# A helical minibinder against glutaconyl-CoA decarboxylase subunit gamma

The starting design was an 84-residue, three-helix minibinder modelled against glutaconyl-CoA decarboxylase subunit gamma.

Target sequence: MSTNYHATVNGSFDFRIDSKAIKDFDVVAVNSITSHVLHQNASYHTEILSSNFNQKKYSVQVNGTVYDVVLTDALDALIKAMGFEVGATKQVNAIKAPMPGLILEISVSVGQTVKENDSLLILEAMKMENNFLSPRDGIIKSISVNKGDTVDKGQLLVEFE

Starting binder: SNEERVQIYQNLHYEMGEFIYEKAEKYKKKGNEEKYEKMLELGGKVLYYINYIIYVEILGNKKYEEYKEELERAVEELLEFLRQ

The two are predicted to dock like this:
Amino acid sequence: MSTNYHATVNGSFDFRIDSKAIKDFDVVAVNSITSHVLHQNASYHTEILSSNFNQKKYSVQVNGTVYDVVLTDALDALIKAMGFEVGATKQVNAIKAPMPGLILEISVSVGQTVKENDSLLILEAMKMENNFLSPRDGIIKSISVNKGDTVDKGQLLVEFE
Amino acid sequence: SNEERVQIYQNLHYEMGEFIYEKAEKYKKKGNEEKYEKMLELGGKVLYYINYIIYVEILGNKKYEEYKEELERAVEELLEFLRQ
Repeated sequence: MSTNYHATVNGSFDFRIDSKAIKDFDVVAVNSITSHVLHQNASYHTEILSSNFNQKKYSVQVNGTVYDVVLTDALDALIKAMGFEVGATKQVNAIKAPMPGLILEISVSVGQTVKENDSLLILEAMKMENNFLSPRDGIIKSISVNKGDTVDKGQLLVEFE
Repeated sequence: SNEERVQIYQNLHYEMGEFIYEKAEKYKKKGNEEKYEKMLELGGKVLYYINYIIYVEILGNKKYEEYKEELERAVEELLEFLRQ
């Protein structure tokens, strides 16, 4: 269920939020970052001051007071319970194989300009085709593998300039 | 944005694949082929749903992630297996 969120406010206050309860709020959007919220006969003026979706961090101003919020959902909690975090985006200059497998397809060439999320290659592992997308904009500096190659965990696949 | 959503799921796919392999390899090294195969089955299911959300739903310009609950259940099932 994706009906439960966890919010940590100002690093100190933790809240459990049911997504169904959010739908009952009387909210009027003024624009993409500003809203009026009516709750228990009180008016709240809200403004999103900053938003970092990848880090799940937001700064929200409510009636002139700034709150720093970290917002996570049920999937985030499950991943944390498994013992790892998928957190901050890393500056990436190279793509390495996360697991052994077979290179089924390479979709780029040396010297090619790519954008974030362009397809780079397909690795067959765990009995499925694993498509790897570019984590950034960039230019392909080198490709260290060929279609049909078997690769090991940690083996360099693609390098950016 | 859709670009940000794809990046989150792609990072999850990468890290989850690495995690699944490491856990499965431990079973294999102990000679427990049954748990090795089960780990790959449950792990592959998780990876499948992540790819589905990326390529069918987000990149297919769907407005919401219909299979997120299926992914959550698959992860929960995997977590339950790991706790045995």

Binder helix 1 made most of the contacts. Its Leu12, Met16 and Phe19 met a hydrophobic helix and loop around target Ile79, Met82 and Phe84, while its Gln10, His13 and Tyr14 lay against the target's strands. Farther along, binder Tyr21 and two glutamates gathered around target Lys153. Helix 2 touched the region around target Met128, and helix 3 rested on target Leu75 and Leu78.

All structures and binding outcomes here were computed, and none was measured.

## The Lys153 patch and the target helix

Trial 1 changed binder Tyr21 to Asn, Lys68 to Asn and Glu69 to Pro, and predicted binding was much weaker. Tyr21 had covered target Met99, Pro100 and Lys153, and Lys68 had formed a salt bridge with target Asp73. The variant could not be placed reliably. Losing the ring and putting proline into helix 3 were both plausible causes.

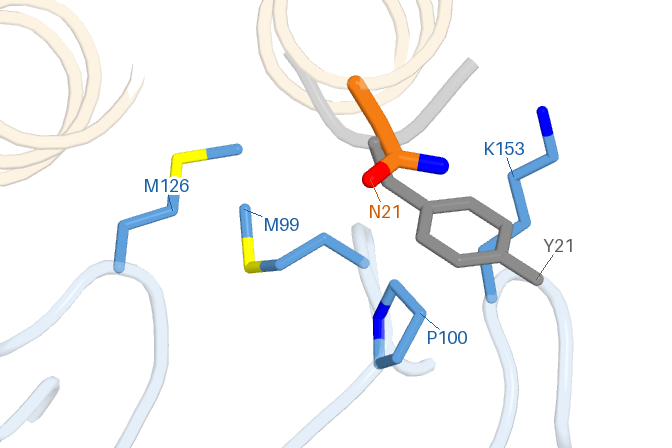
Binder Tyr21 to Asn beside target Met99, Pro100 and Lys153, with the old side chain gray, the new one orange and target residues blue. Only one of the repeated predictions is pictured each time, with dashes for its possible hydrogen bonds; the text goes by what most predictions agree on, which may be fewer bonds.

In trial 2, Glu18 to Met, Glu69 to Leu and Leu71 to Trp gave a predicted loss. Methionine could not replace Glu18's salt bridge to target Lys153, and tryptophan may have been too bulky where Leu71 had met target Leu75. No dependable pose emerged to check either idea.

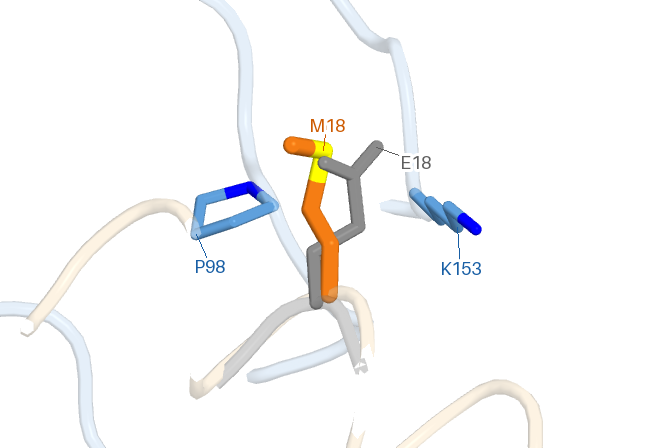
Binder Glu18 to Met near target Pro98 and Lys153.

With Glu18 to Gln, Ile54 to Phe and Glu72 to Lys in trial 3, the modelled interface deteriorated sharply. The edits removed a charge paired with target Lys153, enlarged a residue that had grazed target Leu133 and reversed a charge beside target Leu75. The binder's placement became uncertain, and no single edit could be blamed.

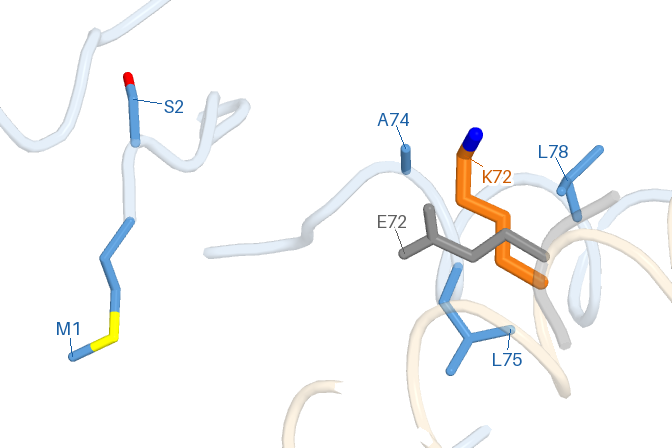
Binder Glu72 to Lys near target Ala74, Leu75 and Leu78.

Trial 4 paired Glu72 to Tyr with Val75 to Gln, and the modelled interaction got weaker. Tyr72 gave up the contact with target Leu75 and only brushed the target's N-terminus. Gln75 stayed against target Leu78 and hydrogen-bonded to the backbone of target Leu75. That apparently did not offset the losses, which included binder Lys68's salt bridge.

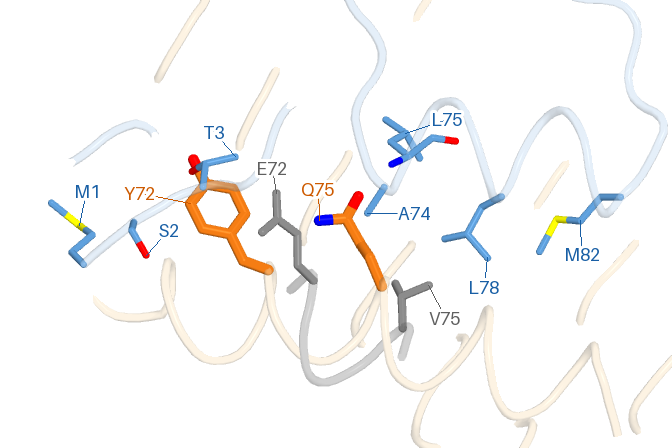
Binder Val75 to Gln and Glu72 to Tyr with target Ser2, Thr3, Leu75 and Leu78.

## The strands and the Phe84 loop

Trial 5, His13 to Tyr with Asn51 to Leu, left predicted binding about the same. Tyr13 preserved a hydrogen bond to target Asn130 and reached target Phe132. Leu51, on helix 2, exchanged a bond to the backbone of target Glu129 for packing against target Met128 and Asn130. Added packing may have balanced lost polar contacts.

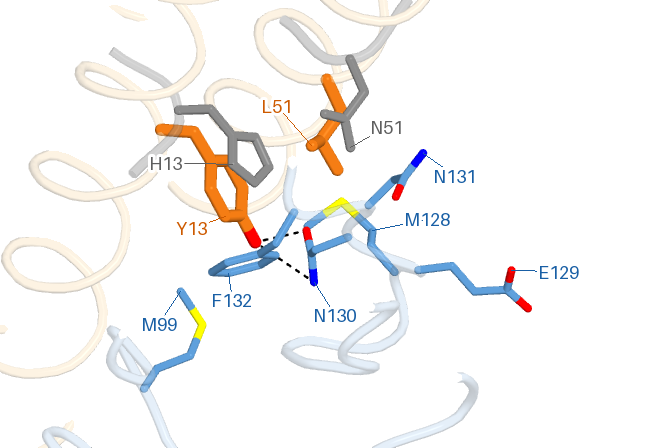
Binder Asn51 to Leu and His13 to Tyr along target Met128 through Phe132.

Tyr14 to Ile and Glu72 to Thr, in trial 6, also made little difference to the modelled interface. Ile14 lost the tyrosine's hydrogen bond to the backbone of target Lys96 but still touched target Pro98 and Phe132, while Thr72 met target Ala74 and Leu75. The bond seemed dispensable or compensated for. The starting design remained the current lead.

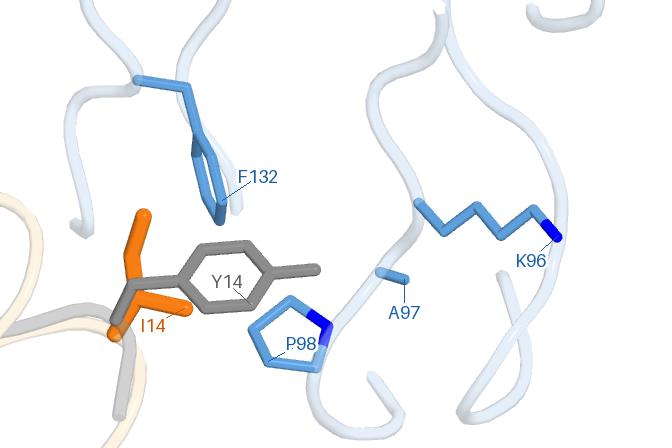
Binder Tyr14 to Ile beside target Lys96, Pro98 and Phe132.

Trial 7 combined Glu15 to Gln, Phe19 to Arg and Tyr21 to Lys, for a large predicted loss. Phe19 had lain against target Met82 and Phe84, and Tyr21 against target Met99 and Pro100. Positive charges probably suited these nonpolar surfaces poorly, although the variant gave no trustworthy pose.

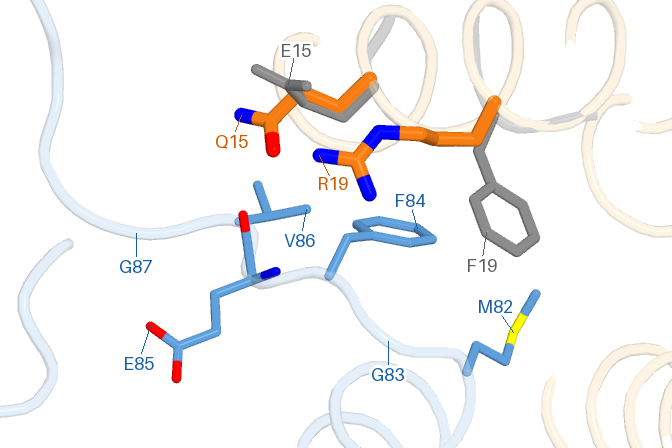
Binder Glu15 to Gln and Phe19 to Arg, laid onto the earlier design's pose, near target Met82, Phe84 and Glu85.

Trial 8 changed Arg5 to Ser and His13 to Gln, and the modelled interface improved. Ser5 let go of target Phe53. Gln13 bonded to the backbone of target Asn131, whereas histidine had bonded to target Asn130. Binder Asn51 took over that partner, and binder Gln7 gained a bond to the backbone of target Ser134. This rearranged network may have fitted the strand better. Both edits entered the current lead.

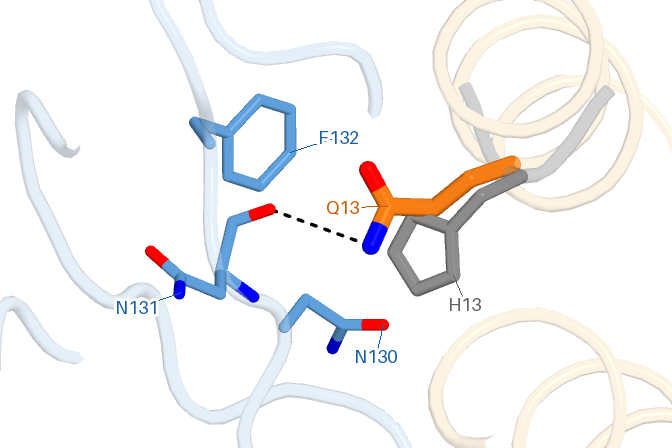
Binder His13 to Gln beside target Asn130, Asn131 and Phe132.

In trial 9, Glu15 to Gln, Phe19 to Ala and Leu71 to Arg made predicted binding much stronger. Gln15 stayed on target Phe84 and traded the current lead's salt bridge with target Lys90 for a hydrogen bond to the backbone of target Glu85. Ala19 still touched target Met82 and Phe84. Arg71 had no lasting target contact, and binder Leu12 picked up its former partner, target Leu75. Binder Gln10 replaced Gln13 in bonding to target Asn131, and binder Glu18 lost its salt bridge.

The small, helix-friendly alanine may have let the target loop settle more comfortably, but no edit was tested alone. All three were carried forward.

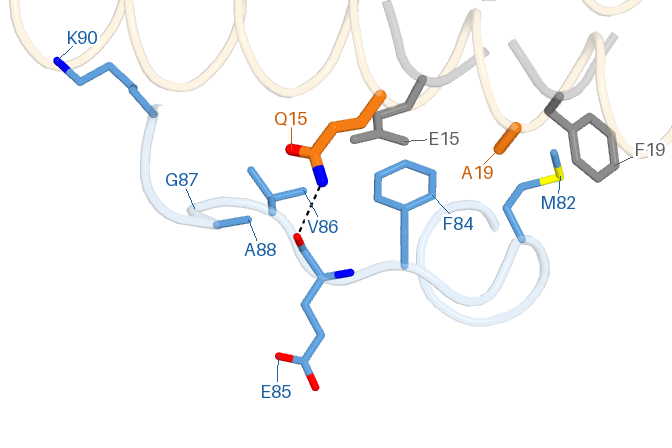
Binder Glu15 to Gln and Phe19 to Ala with target Met82, Phe84, Glu85 and Lys90.

## Along binder helices 1 and 2

Trial 10 introduced Gln7 to Tyr, Gly17 to Ala and Tyr21 to Lys, and the modelled interaction got much weaker. Tyr7 still touched target Glu116 and Pro135 but lacked glutamine's hydrogen bonds to target Asn117 and Ser134. The binder shifted, and neither Ala17 nor Lys21 held a steady contact. Every replacement of Tyr21 had accompanied a large predicted loss, suggesting that its ring mattered, though other edits always came with it.

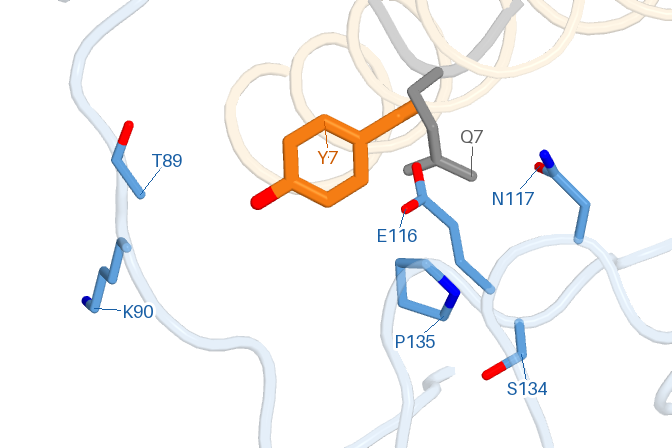
Binder Gln7 to Tyr near target Glu116, Asn117, Ser134 and Pro135.

Tyr9 to Ile, Gln15 to Phe and Lys23 to Phe brought a steep predicted loss in trial 11. Tyr9 had only skimmed target Leu75, and Lys23 had leaned on target Met82. A phenylalanine side chain could not supply Gln15's bond to target Glu85, which may have contributed, but the new arrangement was too uncertain to interpret.

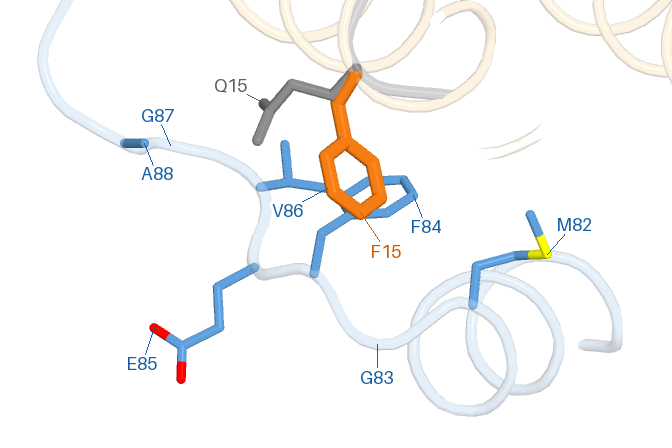
Binder Gln15 to Phe, laid onto the earlier design's pose, beside target Met82 through Ala88.

Trial 12 changed Leu40 to Trp and Tyr48 to Met on helix 2, and predicted binding was weaker. Position 40 moved from target Met126 to Lys153 and Gly154, and position 48 from target Met128 to Pro98, Met99, Met126 and Asn130. The binder shifted, and its Glu3 and Gln7 lost their bonds to target Asn117. The new packing seemed to come at the expense of the existing fit.

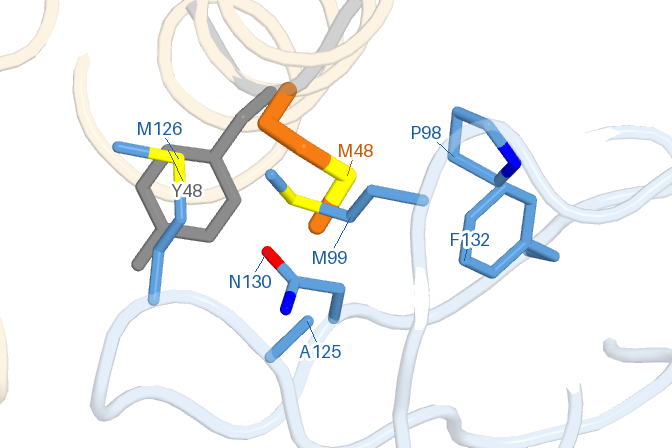
Binder Tyr48 to Met, with the old binder laid onto the new pose, near target Pro98, Met99, Met126 and Asn130.

After Tyr14 to Phe, Met16 to Ile and Asn51 to Phe in trial 13, the modelled interface deteriorated severely. No reliable pose remained. Phe14 lacked the hydroxyl for bonding to target Lys96, but trial 6 had tolerated that loss in an earlier design. Suspicion therefore fell more on branched Ile16, where methionine had met target Leu78 and Phe84, or on bulky Phe51 beside target Met128.

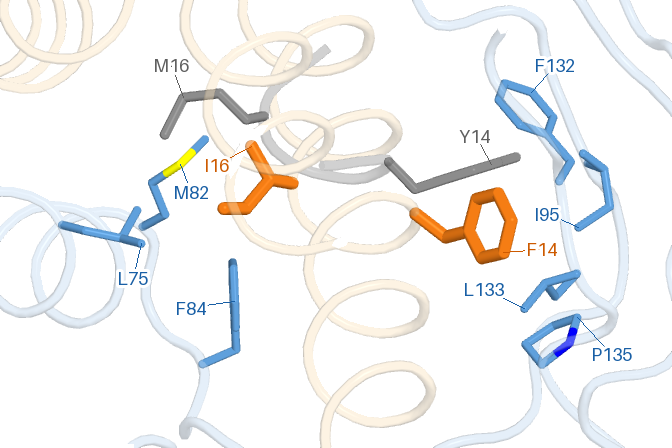
Binder Tyr14 to Phe and Met16 to Ile with target Met82, Phe84 and Phe132.

## The Asn117 loop and binder helix 3

Trial 14, Gln7 to Met with Leu79 to Phe, weakened the modelled interaction. Like tyrosine before it, Met7 kept touching target Glu116 and Pro135 without the hydrogen bonds to target Asn117 and Ser134. Phe79 stayed on target Ala77 and Leu78 while exchanging target Ala74 for Ala81. The missing amide at position 7 offered an explanation consistent with both replacements.

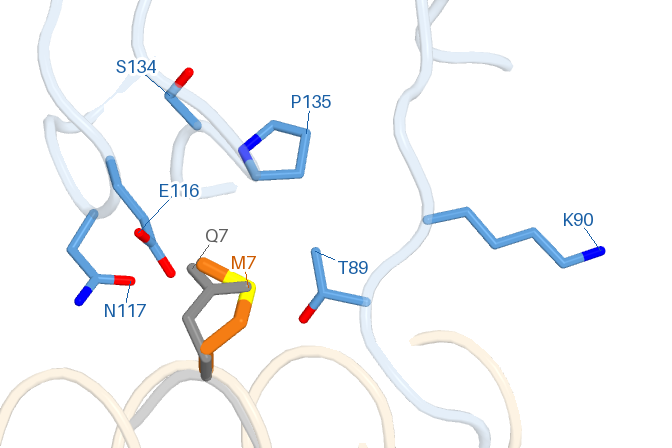
Binder Gln7 to Met near target Thr89, Glu116, Asn117, Ser134 and Pro135.

In trial 15, Leu47 to Phe and Leu79 to Val left predicted binding far weaker. Leu47 had sat against target Met99 and Met128, and Leu79 against target Ala74, Ala77 and Leu78. The ring may have crowded the first site, or the shorter valine underfilled the second, but the variant could not be positioned with confidence.

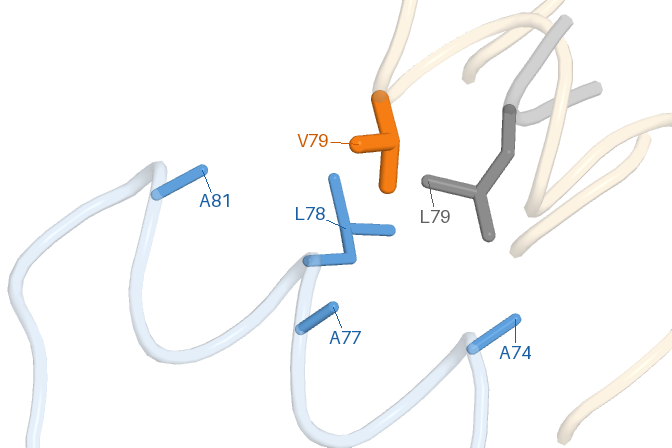
Binder Leu79 to Val beside target Ala74, Ala77, Leu78 and Ala81.

## The whole interface

The best design came from trial 9 and carried Arg5 to Ser, His13 to Gln, Glu15 to Gln, Phe19 to Ala and Leu71 to Arg. Its interface was confidently modelled, with predicted binding much stronger than at the start.

Final binder: SNEESVQIYQNLQYQMGEAIYEKAEKYKKKGNEEKYEKMLELGGKVLYYINYIIYVEILGNKKYEEYKEERERAVEELLEFLRQ

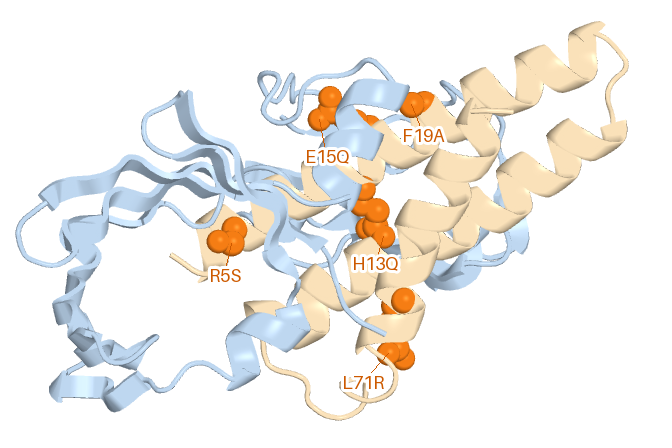
The final complex, with the target pale blue, the binder pale orange and side chains that differ from the start as orange spheres.

The predictions favored glutamines at binder positions 7, 10 and 15, bonding to the target backbone at Ser134, Asn131 and Glu85, respectively. They also favored nonpolar cover for the target's helix and Phe84 loop, from binder Leu12, Met16, a small Ala19, Val75 and Leu79. Binder Tyr21 and Leu47 covered the surface around target Met99, and binder Glu22 paired with target Lys153. Binder position 14 accepted tyrosine or isoleucine against target Pro98 and Phe132.

The predictions disfavored variants that lost the amide at binder position 7 or the ring at 21, put arginine at 19 or glutamine at 75, or added aromatic bulk at 15, 40, 47 or 51. Because every trial combined edits, these preferences for individual positions remained inferences.